The site on this antibiotic biosynthesis monooxygenase from Actinomycetes poses a problem of mixed chemistry. Its helices expose leucine, methionine, proline and tyrosine side chains alongside charged lysine and arginine, with a glutamate in a neighboring loop. A binder has to cover the nonpolar surface while leaving those charges either paired or in water.

The target sequence is: MLVVNRFQVTDVEVFRADARAALKALSARPGFVAGHCGGSVDEEETWVLVTRWDSVGSYRRALSAYDVKMYATPLLARALPEASAFEVNLEAGPDGDVVEHDSDRSAQPWRGSTDDGAARR

The binder is a 121-residue nanobody that starts as: EVQLVESGGGLVQPGGSLRLSCAASGSTDGIEWMAWYRQAPGKGRELVAGILKDGEIGYADSVKGRFTISRDNAKNTLYLQMNSLRPEDTAVYYCAFAEVSPTTLRVIMYWGQGTLVTVSS

The two are predicted to dock like this:
């Protein structure tokens, strides 16, 4: 599970403090794999927060946790209104192996397609 | 689509009390977080108190023992009882409800317009 949130940021110090608190809360949750917050090299005010989770369920449970509601939810709600939650389909490490992942959504109802989870990707 | 209207703010002397109300309208079925935030002049917006869907309550350390958050499900109203008010409690107080879409995992936060609380002698 990969979560990508983009932000338009006018006060970088405030944003970085908010992002630090959000990452601290999210990283304490079961199933958290990694998180990164960075500024765009191309667009001066664009920042991204990226988190990786071992499952869709782990991310859903994290969003329900008290510390996440307190410290992360207000920041996440300010993200640009675009697609942000992605199933990891392909993954590679520095050894060059490309691993294909099964869809967590194959057992869940989805809007638009009953699909094979890969319909339209 | 939740609409929030705050009331109960005003001018009060140090040591006094106020009760803030937040009337919610629209569908609240998906709401997982109900909270009061505040913003003092020249400062960022900070959490005061929040209630999870399961009833777990949290307070900022600065207000513990003085403020009480509560909800009336029949009236669909969130309350903040503020006792032993101090000048540093002066801020615009905002009611906020948050939901997470079960299908897209987007975090959506609804805000009221805010109600001003001034604590001054």
């Amino acid at each position: 599970m990969l979560v990508v949130n983009r932000f338009q940021v006018t006060d970088v110090e405030v944003f970085r403090a908010d992002a630090r608190a959000a990452l601290k809360a999210l990283s304490a949750r079961p199933g958290f794999v990694a998180g990164h917050c960075g500024g765009s090299v191309d667009e001066e005010e664009t920042w991204v927060l990226v988190t990786r989770w071992d499952s869709v369920g782990s991310y859903r449970r994290a969003l329900s946790a008290y510390d996440v509601k307190m410290y992360a939810t207000p920041l996440l709600a300010r993200a640009l209104p675009e697609a942000s939650a992605f199933e990891v389909n392909l993954e590679a490490g520095p050894d060059g192996d490309v691993v294909e992942h099964d869809s967590d959504r194959s057992a869940q109802p989805w809007r638009g397609s009953t699909d094979d989870g890969a319909a339209r990707r | 689509e939740v609409q929030l209207v705050e009331s109960g703010g005003g001018l009060v002397q140090p040591g006094g009390s106020l009760r803030l109300s937040c009337a919610a309208s629209g569908s609240t079925d998906g709401i997982e977080w109900m909270a009061w935030y505040r913003q003092a002049p020249g400062k960022g917006r900070e959490l005061v108190a929040g209630i999870l869907k399961d009833g777990e309550i949290g307070y900022a350390d600065s207000v513990k023992g003085r403020f009480t958050i509560s909800r009336d499900n029949a009236k669909n109203t969130l309350y903040l009882q503020m006792n032993s008010l101090r000048p540093e409690d002066t801020a615009v107080y905002y009611c906020a409800f948050a939901e997470v879409s079960p299908t897209t995992l987007r975090v959506i936060m609804y805000w009221g317009q805010g109600t001003l609380v001034t604590v001054s002698s």

Nothing here is measured, and every structure and binding outcome is a computational prediction. Residues are numbered sequentially along each chain, without an antibody numbering scheme. Each design is built on and compared with the baseline, meaning the best design so far, which at first is the starting nanobody.

## Design 1: CDR1 position 33

Once p.Trp33Phe is made, the predicted interaction with the target is undermined. The binder's Trp33 lies against target Tyr66, Lys69 and Met70. With phenylalanine there is no reliable model of the complex, so the new contacts are unknown. The smaller ring plausibly covers this patch less well than the indole. Trp33 stays.

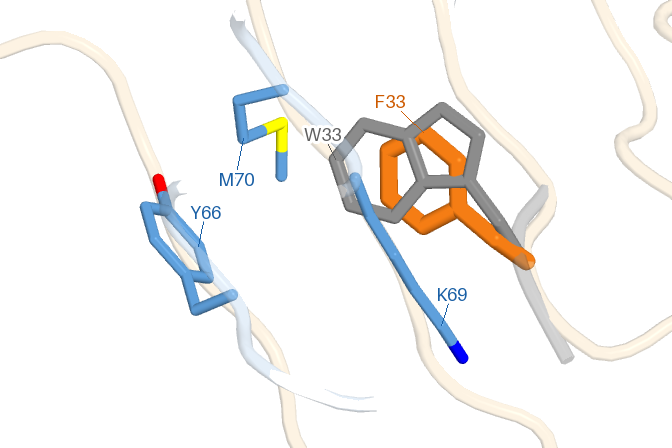
The p.Trp33Phe site, with the old side chain in gray, the new one in orange, and target Tyr66, Lys69 and Met70 in blue. Only one of the repeated predictions is pictured each time, with dashes for its possible hydrogen bonds; the text follows the consensus of the predictions, so the two can differ.

## Design 2: positions 58 and 107

Applied to this binder, p.Gly58Leu/p.Val107Trp is predicted to be severely detrimental to binding. In the baseline, binder Gly58 grazes target Tyr66, and binder Val107 rests on target Leu76 and Ala77. The variant cannot be placed with confidence. Both mutations add bulk where space may be short, but their effects cannot be separated, and neither is kept.

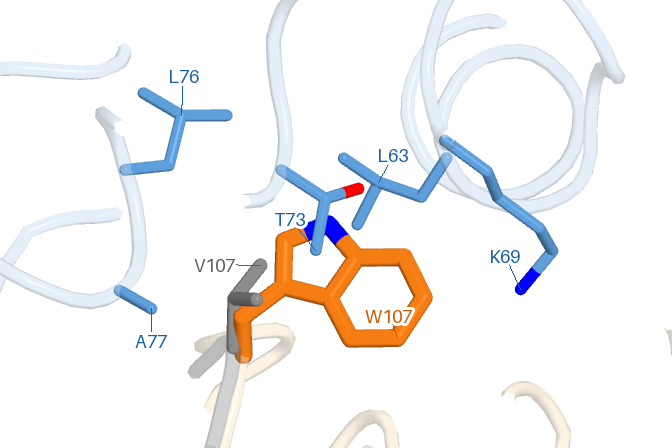
The p.Val107Trp site with target Leu63, Lys69, Thr73, Leu76 and Ala77.

## Design 3: CDR2 position 58

The mutation p.Gly58Ser, when placed in the baseline, shifts predicted binding unfavorably. Glycine has only a glancing contact with target Tyr66, and the serine variant yields no dependable binding geometry. Since even a small side chain is costly, the position may need glycine's close approach or its backbone freedom. Glycine is retained.

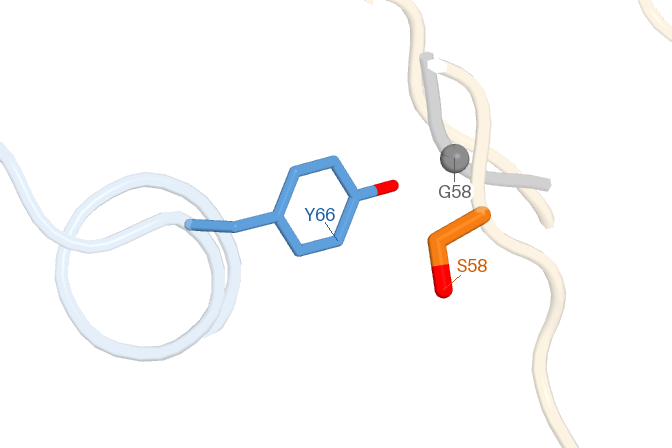
The p.Gly58Ser site with target Tyr66.

## Design 4: positions 32 and 59

Variant p.Glu32Ile/p.Tyr59Lys is modelled as a badly compromised binder. In the baseline, binder Glu32 forms a salt bridge with target Lys69, and binder Tyr59 makes a backbone hydrogen bond to target Tyr66. The variant's contacts are unresolved, but isoleucine cannot pair with a charge, and the new lysine adds positive charge to a binder facing a partly basic site. Either could contribute, and both are dropped.

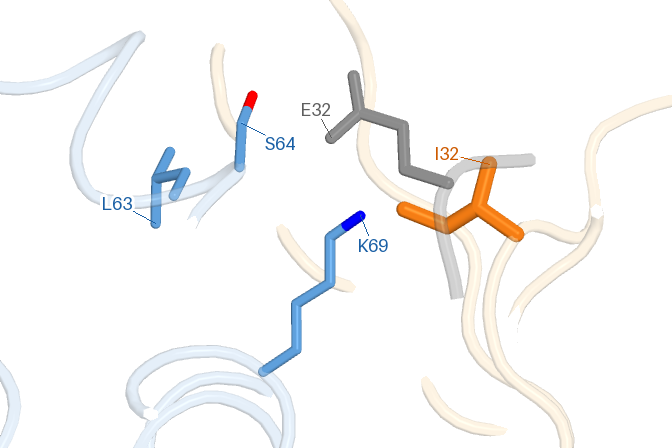
The p.Glu32Ile site with target Leu63, Ser64 and Lys69.

## Design 5: CDR3 position 104

With p.Thr104Tyr in place, the computed interaction is weakened. Binder Thr104 only brushes target Ala85, and the tyrosine variant has no trustworthy placement. So marginal a contact does not explain the loss. The baseline keeps threonine.

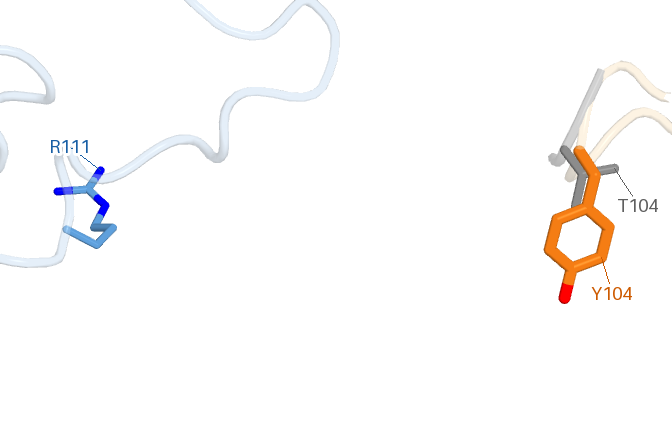
The p.Thr104Tyr site with target Arg111.

## Design 6: CDR3 positions 103 and 106

Applied to the baseline, p.Thr103Pro/p.Arg106Lys is predicted to harm binding. Binder Thr103 has no persistent contact, whereas binder Arg106 lies along target Glu82 and hydrogen-bonds to its backbone. How the variant would sit is uncertain. Lysine may not reproduce arginine's reach and hydrogen bonding, or proline may distort the loop. Neither is carried forward.

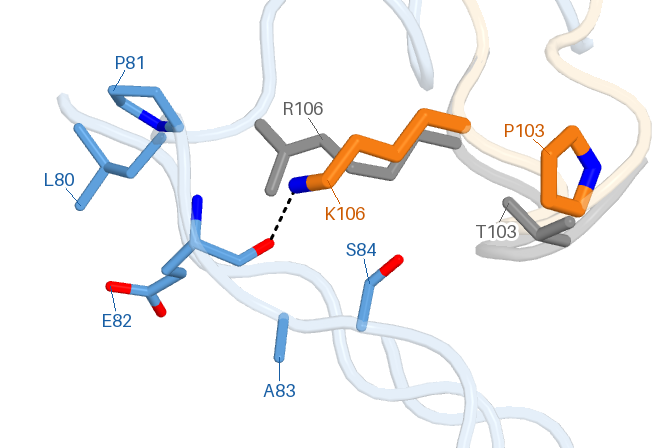
The p.Thr103Pro/p.Arg106Lys sites with target Leu80 through Ser84.

## Design 7: CDR3 position 106

Introduced into the baseline, p.Arg106Pro shifts predicted binding sharply for the worse. It removes the side chain that engages target Glu82, and no credible complex emerges. Proline also restricts the backbone and lacks an amide hydrogen, so it may unsettle the binder's flanking contact residues, Leu105 and Val107. Arginine stays.

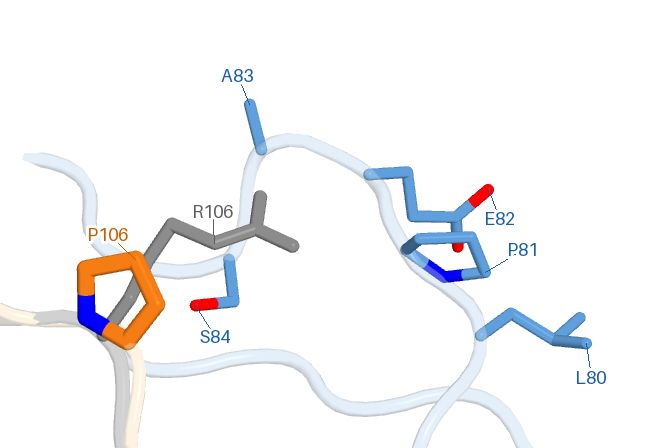
The p.Arg106Pro site with target Leu80 through Ser84.

## Design 8: CDR3 positions 98 and 104

Variant p.Ala98Ile/p.Thr104Pro behaves in the prediction as a much poorer binder. Binder Ala98 and Thr104 only skim target Thr73 and Ala85, respectively, and their replacements cannot be reliably located against the target. Crowding by isoleucine or a backbone constraint from proline could alter the shape of CDR3, though neither is tested alone. Both are discarded.

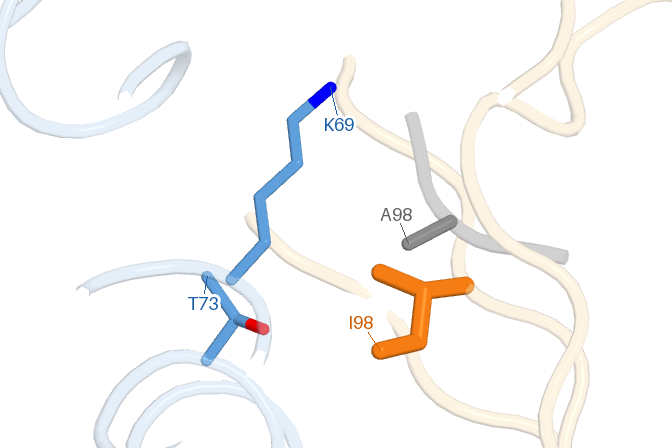
The p.Ala98Ile site with target Lys69 and Thr73.

## Design 9: CDR2 position 52

Once p.Leu52Phe is made, the modelled interaction is weaker. Binder Leu52 fits against target Tyr66 and Lys69, while the variant's arrangement is too uncertain to read. Both side chains are hydrophobic, which suggests that shape matters here and that a flat, rigid ring fits less well than a branched chain. Leucine remains.

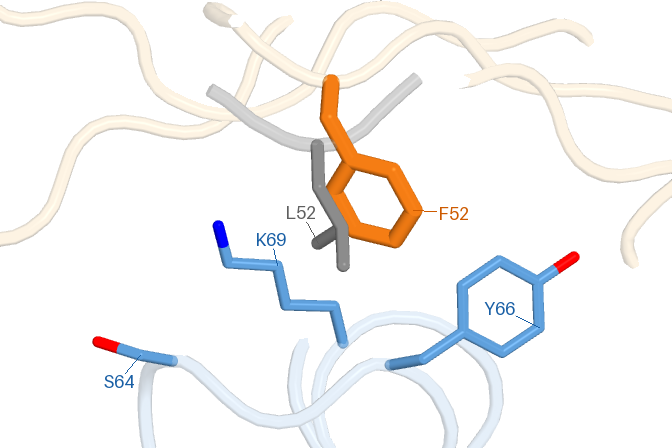
The p.Leu52Phe site with target Ser64, Tyr66 and Lys69.

## Design 10: CDR3 positions 100 and 103

Applied to this binder, p.Val100Ile/p.Thr103Val is predicted to be beneficial for binding. Binder Ile100 keeps valine's contact with target Leu63, and binder Val103 lightly touches target Arg60, where threonine had no lasting contact.

Elsewhere, binder Tyr37 gains a hydrogen bond to the backbone of target Met70, and binder Leu47 and Leu105 gain packing against target Tyr71 and Leu63, respectively. Binder Trp33 loses its contact with target Tyr66. A slightly more nonpolar loop may seat the whole nanobody better, but neither mutation can be credited alone. Both enter the baseline.

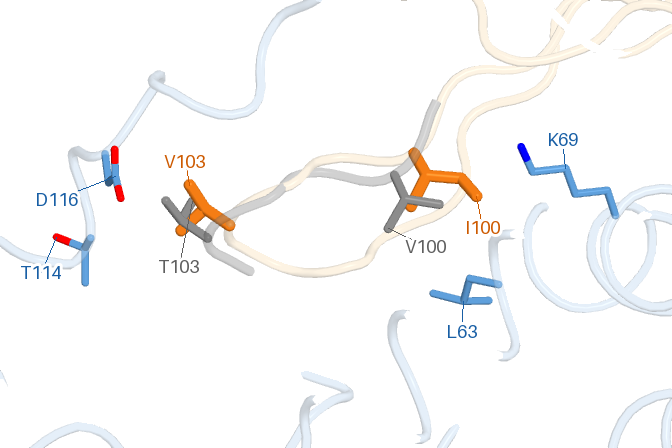
The p.Val100Ile/p.Thr103Val sites with target Leu63, Lys69, Thr114 and Asp116.

## Design 11: CDR1 position 34

The mutation p.Met34Lys, when placed in the new baseline, lowers expected binding. Methionine's faint contact with target Met70 disappears, as does the packing of binder Leu47 against target Tyr71. This position usually points into the nanobody core, where a charge could disturb the support for the binding surface. Methionine is kept.

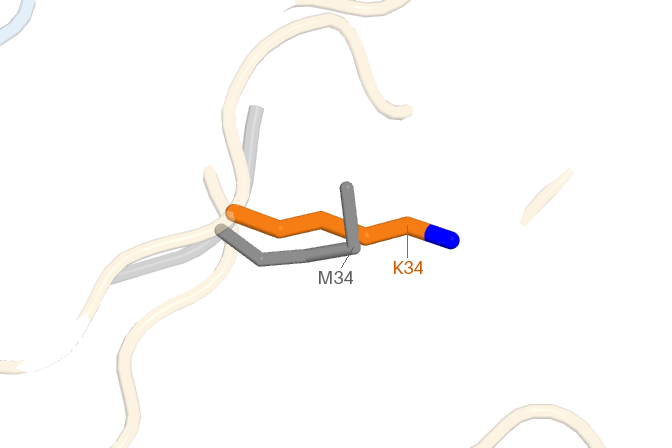
The p.Met34Lys site, with no target residue close enough to draw.

## Design 12: CDR3 position 99

Variant p.Glu99Tyr is modelled as a greatly improved binder. Neither side chain makes a steady contact with the target. Elsewhere, binder Glu56 gains packing against target Tyr66, and binder Met109 shifts toward target Thr73 and away from Ala77. These changes do not readily explain so large a gain. Tyrosine may support the loop's conformation, or removing a negative charge may help. The mutation joins the baseline.

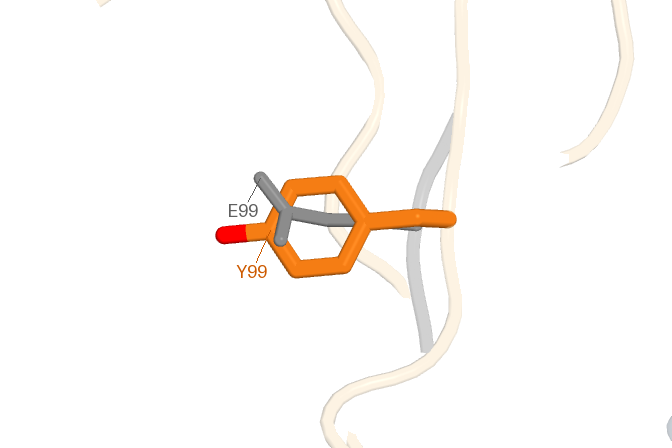
The p.Glu99Tyr site, with no target residue near enough to show.

## Design 13: CDR1 position 30

Once p.Gly30Arg is made, the predicted interaction is strengthened. Neither glycine nor arginine holds a contact with the target, so the contacts offer no explanation. Longer-range electrostatics or a less flexible CDR1 are possible causes. Arg30 is carried into the baseline.

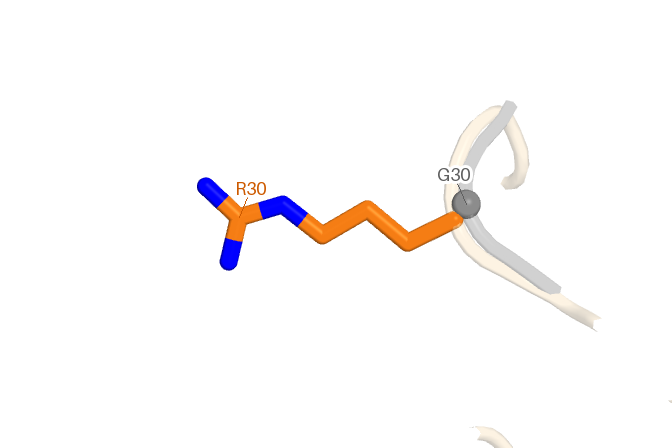
The p.Gly30Arg site, with no target residue within drawing range.

## Design 14: CDR3 position 109

Applied to the baseline, p.Met109Ser is predicted to be highly detrimental to binding. Binder Met109 covers target Thr73 and Pro74, whereas serine only just reaches target Ala77. The short, polar side chain probably leaves bare a nonpolar patch of helix that the long, flexible methionine can follow. Methionine stays.

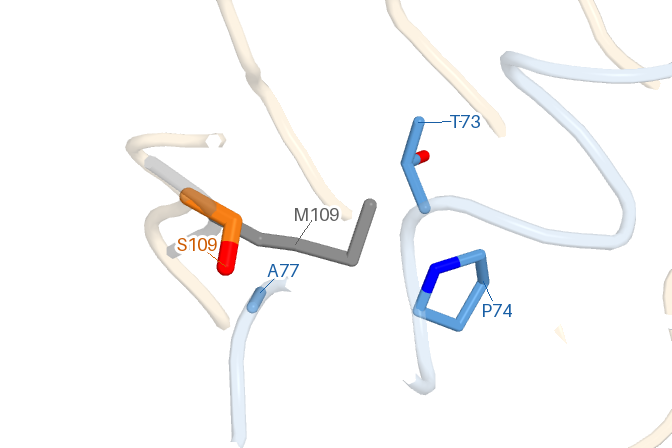
The p.Met109Ser site with target Thr73, Pro74 and Ala77.

## Design 15: CDR1 position 29

Placed in the baseline, p.Asp29Phe shifts computed binding unfavorably. Neither residue engages the target consistently, leaving the loss unexplained by contacts. Aspartate may better suit the loop's shape or its exposure to water, and it is retained.

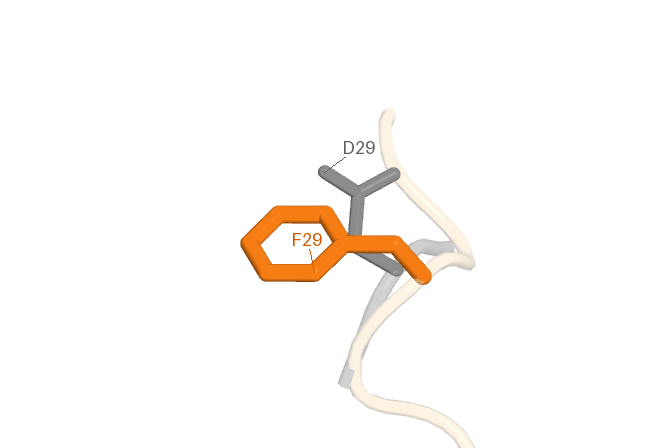
The p.Asp29Phe site, with no target residue close enough to appear.

## What the target wants

The best design is design 13, which carries p.Gly30Arg/p.Glu99Tyr/p.Val100Ile/p.Thr103Val. It is predicted to bind far better than the starting nanobody, and its interface is modelled with confidence.

Its sequence is: EVQLVESGGGLVQPGGSLRLSCAASGSTDRIEWMAWYRQAPGKGRELVAGILKDGEIGYADSVKGRFTISRDNAKNTLYLQMNSLRPEDTAVYYCAFAYISPVTLRVIMYWGQGTLVTVSS

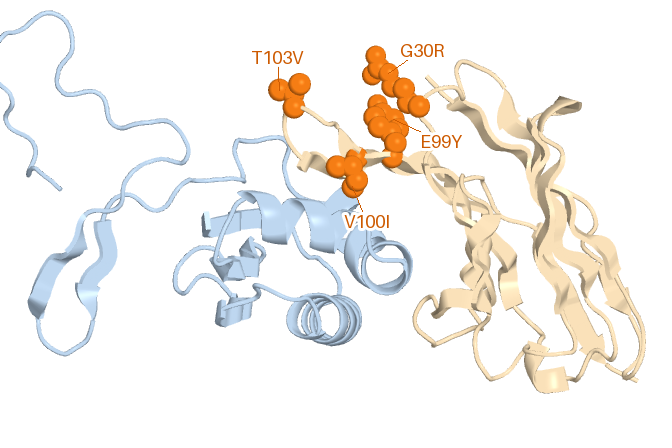
The whole final complex, with the target in pale blue, the binder in pale orange, and the side chains that differ from the start as orange spheres.

The predictions favor aliphatic side chains and methionine in CDR3, spread across the target's helices. Binder Ile100 meets target Leu63, binder Leu105 meets target Tyr59 and Arg60, and binder Val107 covers target Thr73, Leu76 and Ala77. Binder Met109, on target Thr73 and Pro74, gives the clearest evidence for a long nonpolar side chain.

Around target Tyr66, Lys69 and Met70, the favored binder residues are a broad aromatic at Trp33, a branched aliphatic at Leu52, and glycine at position 58. In the final model, binder Gly50 and Gly58 make backbone hydrogen bonds to target Tyr66, and binder Glu56 rests against it. The binder's framework also contributes, with Tyr37 on target Met70 and Pro74, and Leu47 on target Met70 and Tyr71.

The models also support keeping the salt bridge from binder Glu32 to target Lys69 and the backbone hydrogen bond from binder Pro102 to target Arg60, although neither is tested alone. Arginine remains the favored residue at binder position 106, where it ends up against target Pro81 rather than Glu82. Away from direct contact, the predictions favor Tyr99, Arg30 and Asp29 in the binder, so removing an acidic residue is not a general route to improvement.

The predictions argue against shrinking binder positions 33 or 109, enlarging 52 or 58, and placing lysine at 34, tyrosine at 104 or proline at 106. Other CDR3 prolines and extra bulk at 98 or 107 are also suspect, though they appear only alongside a second mutation.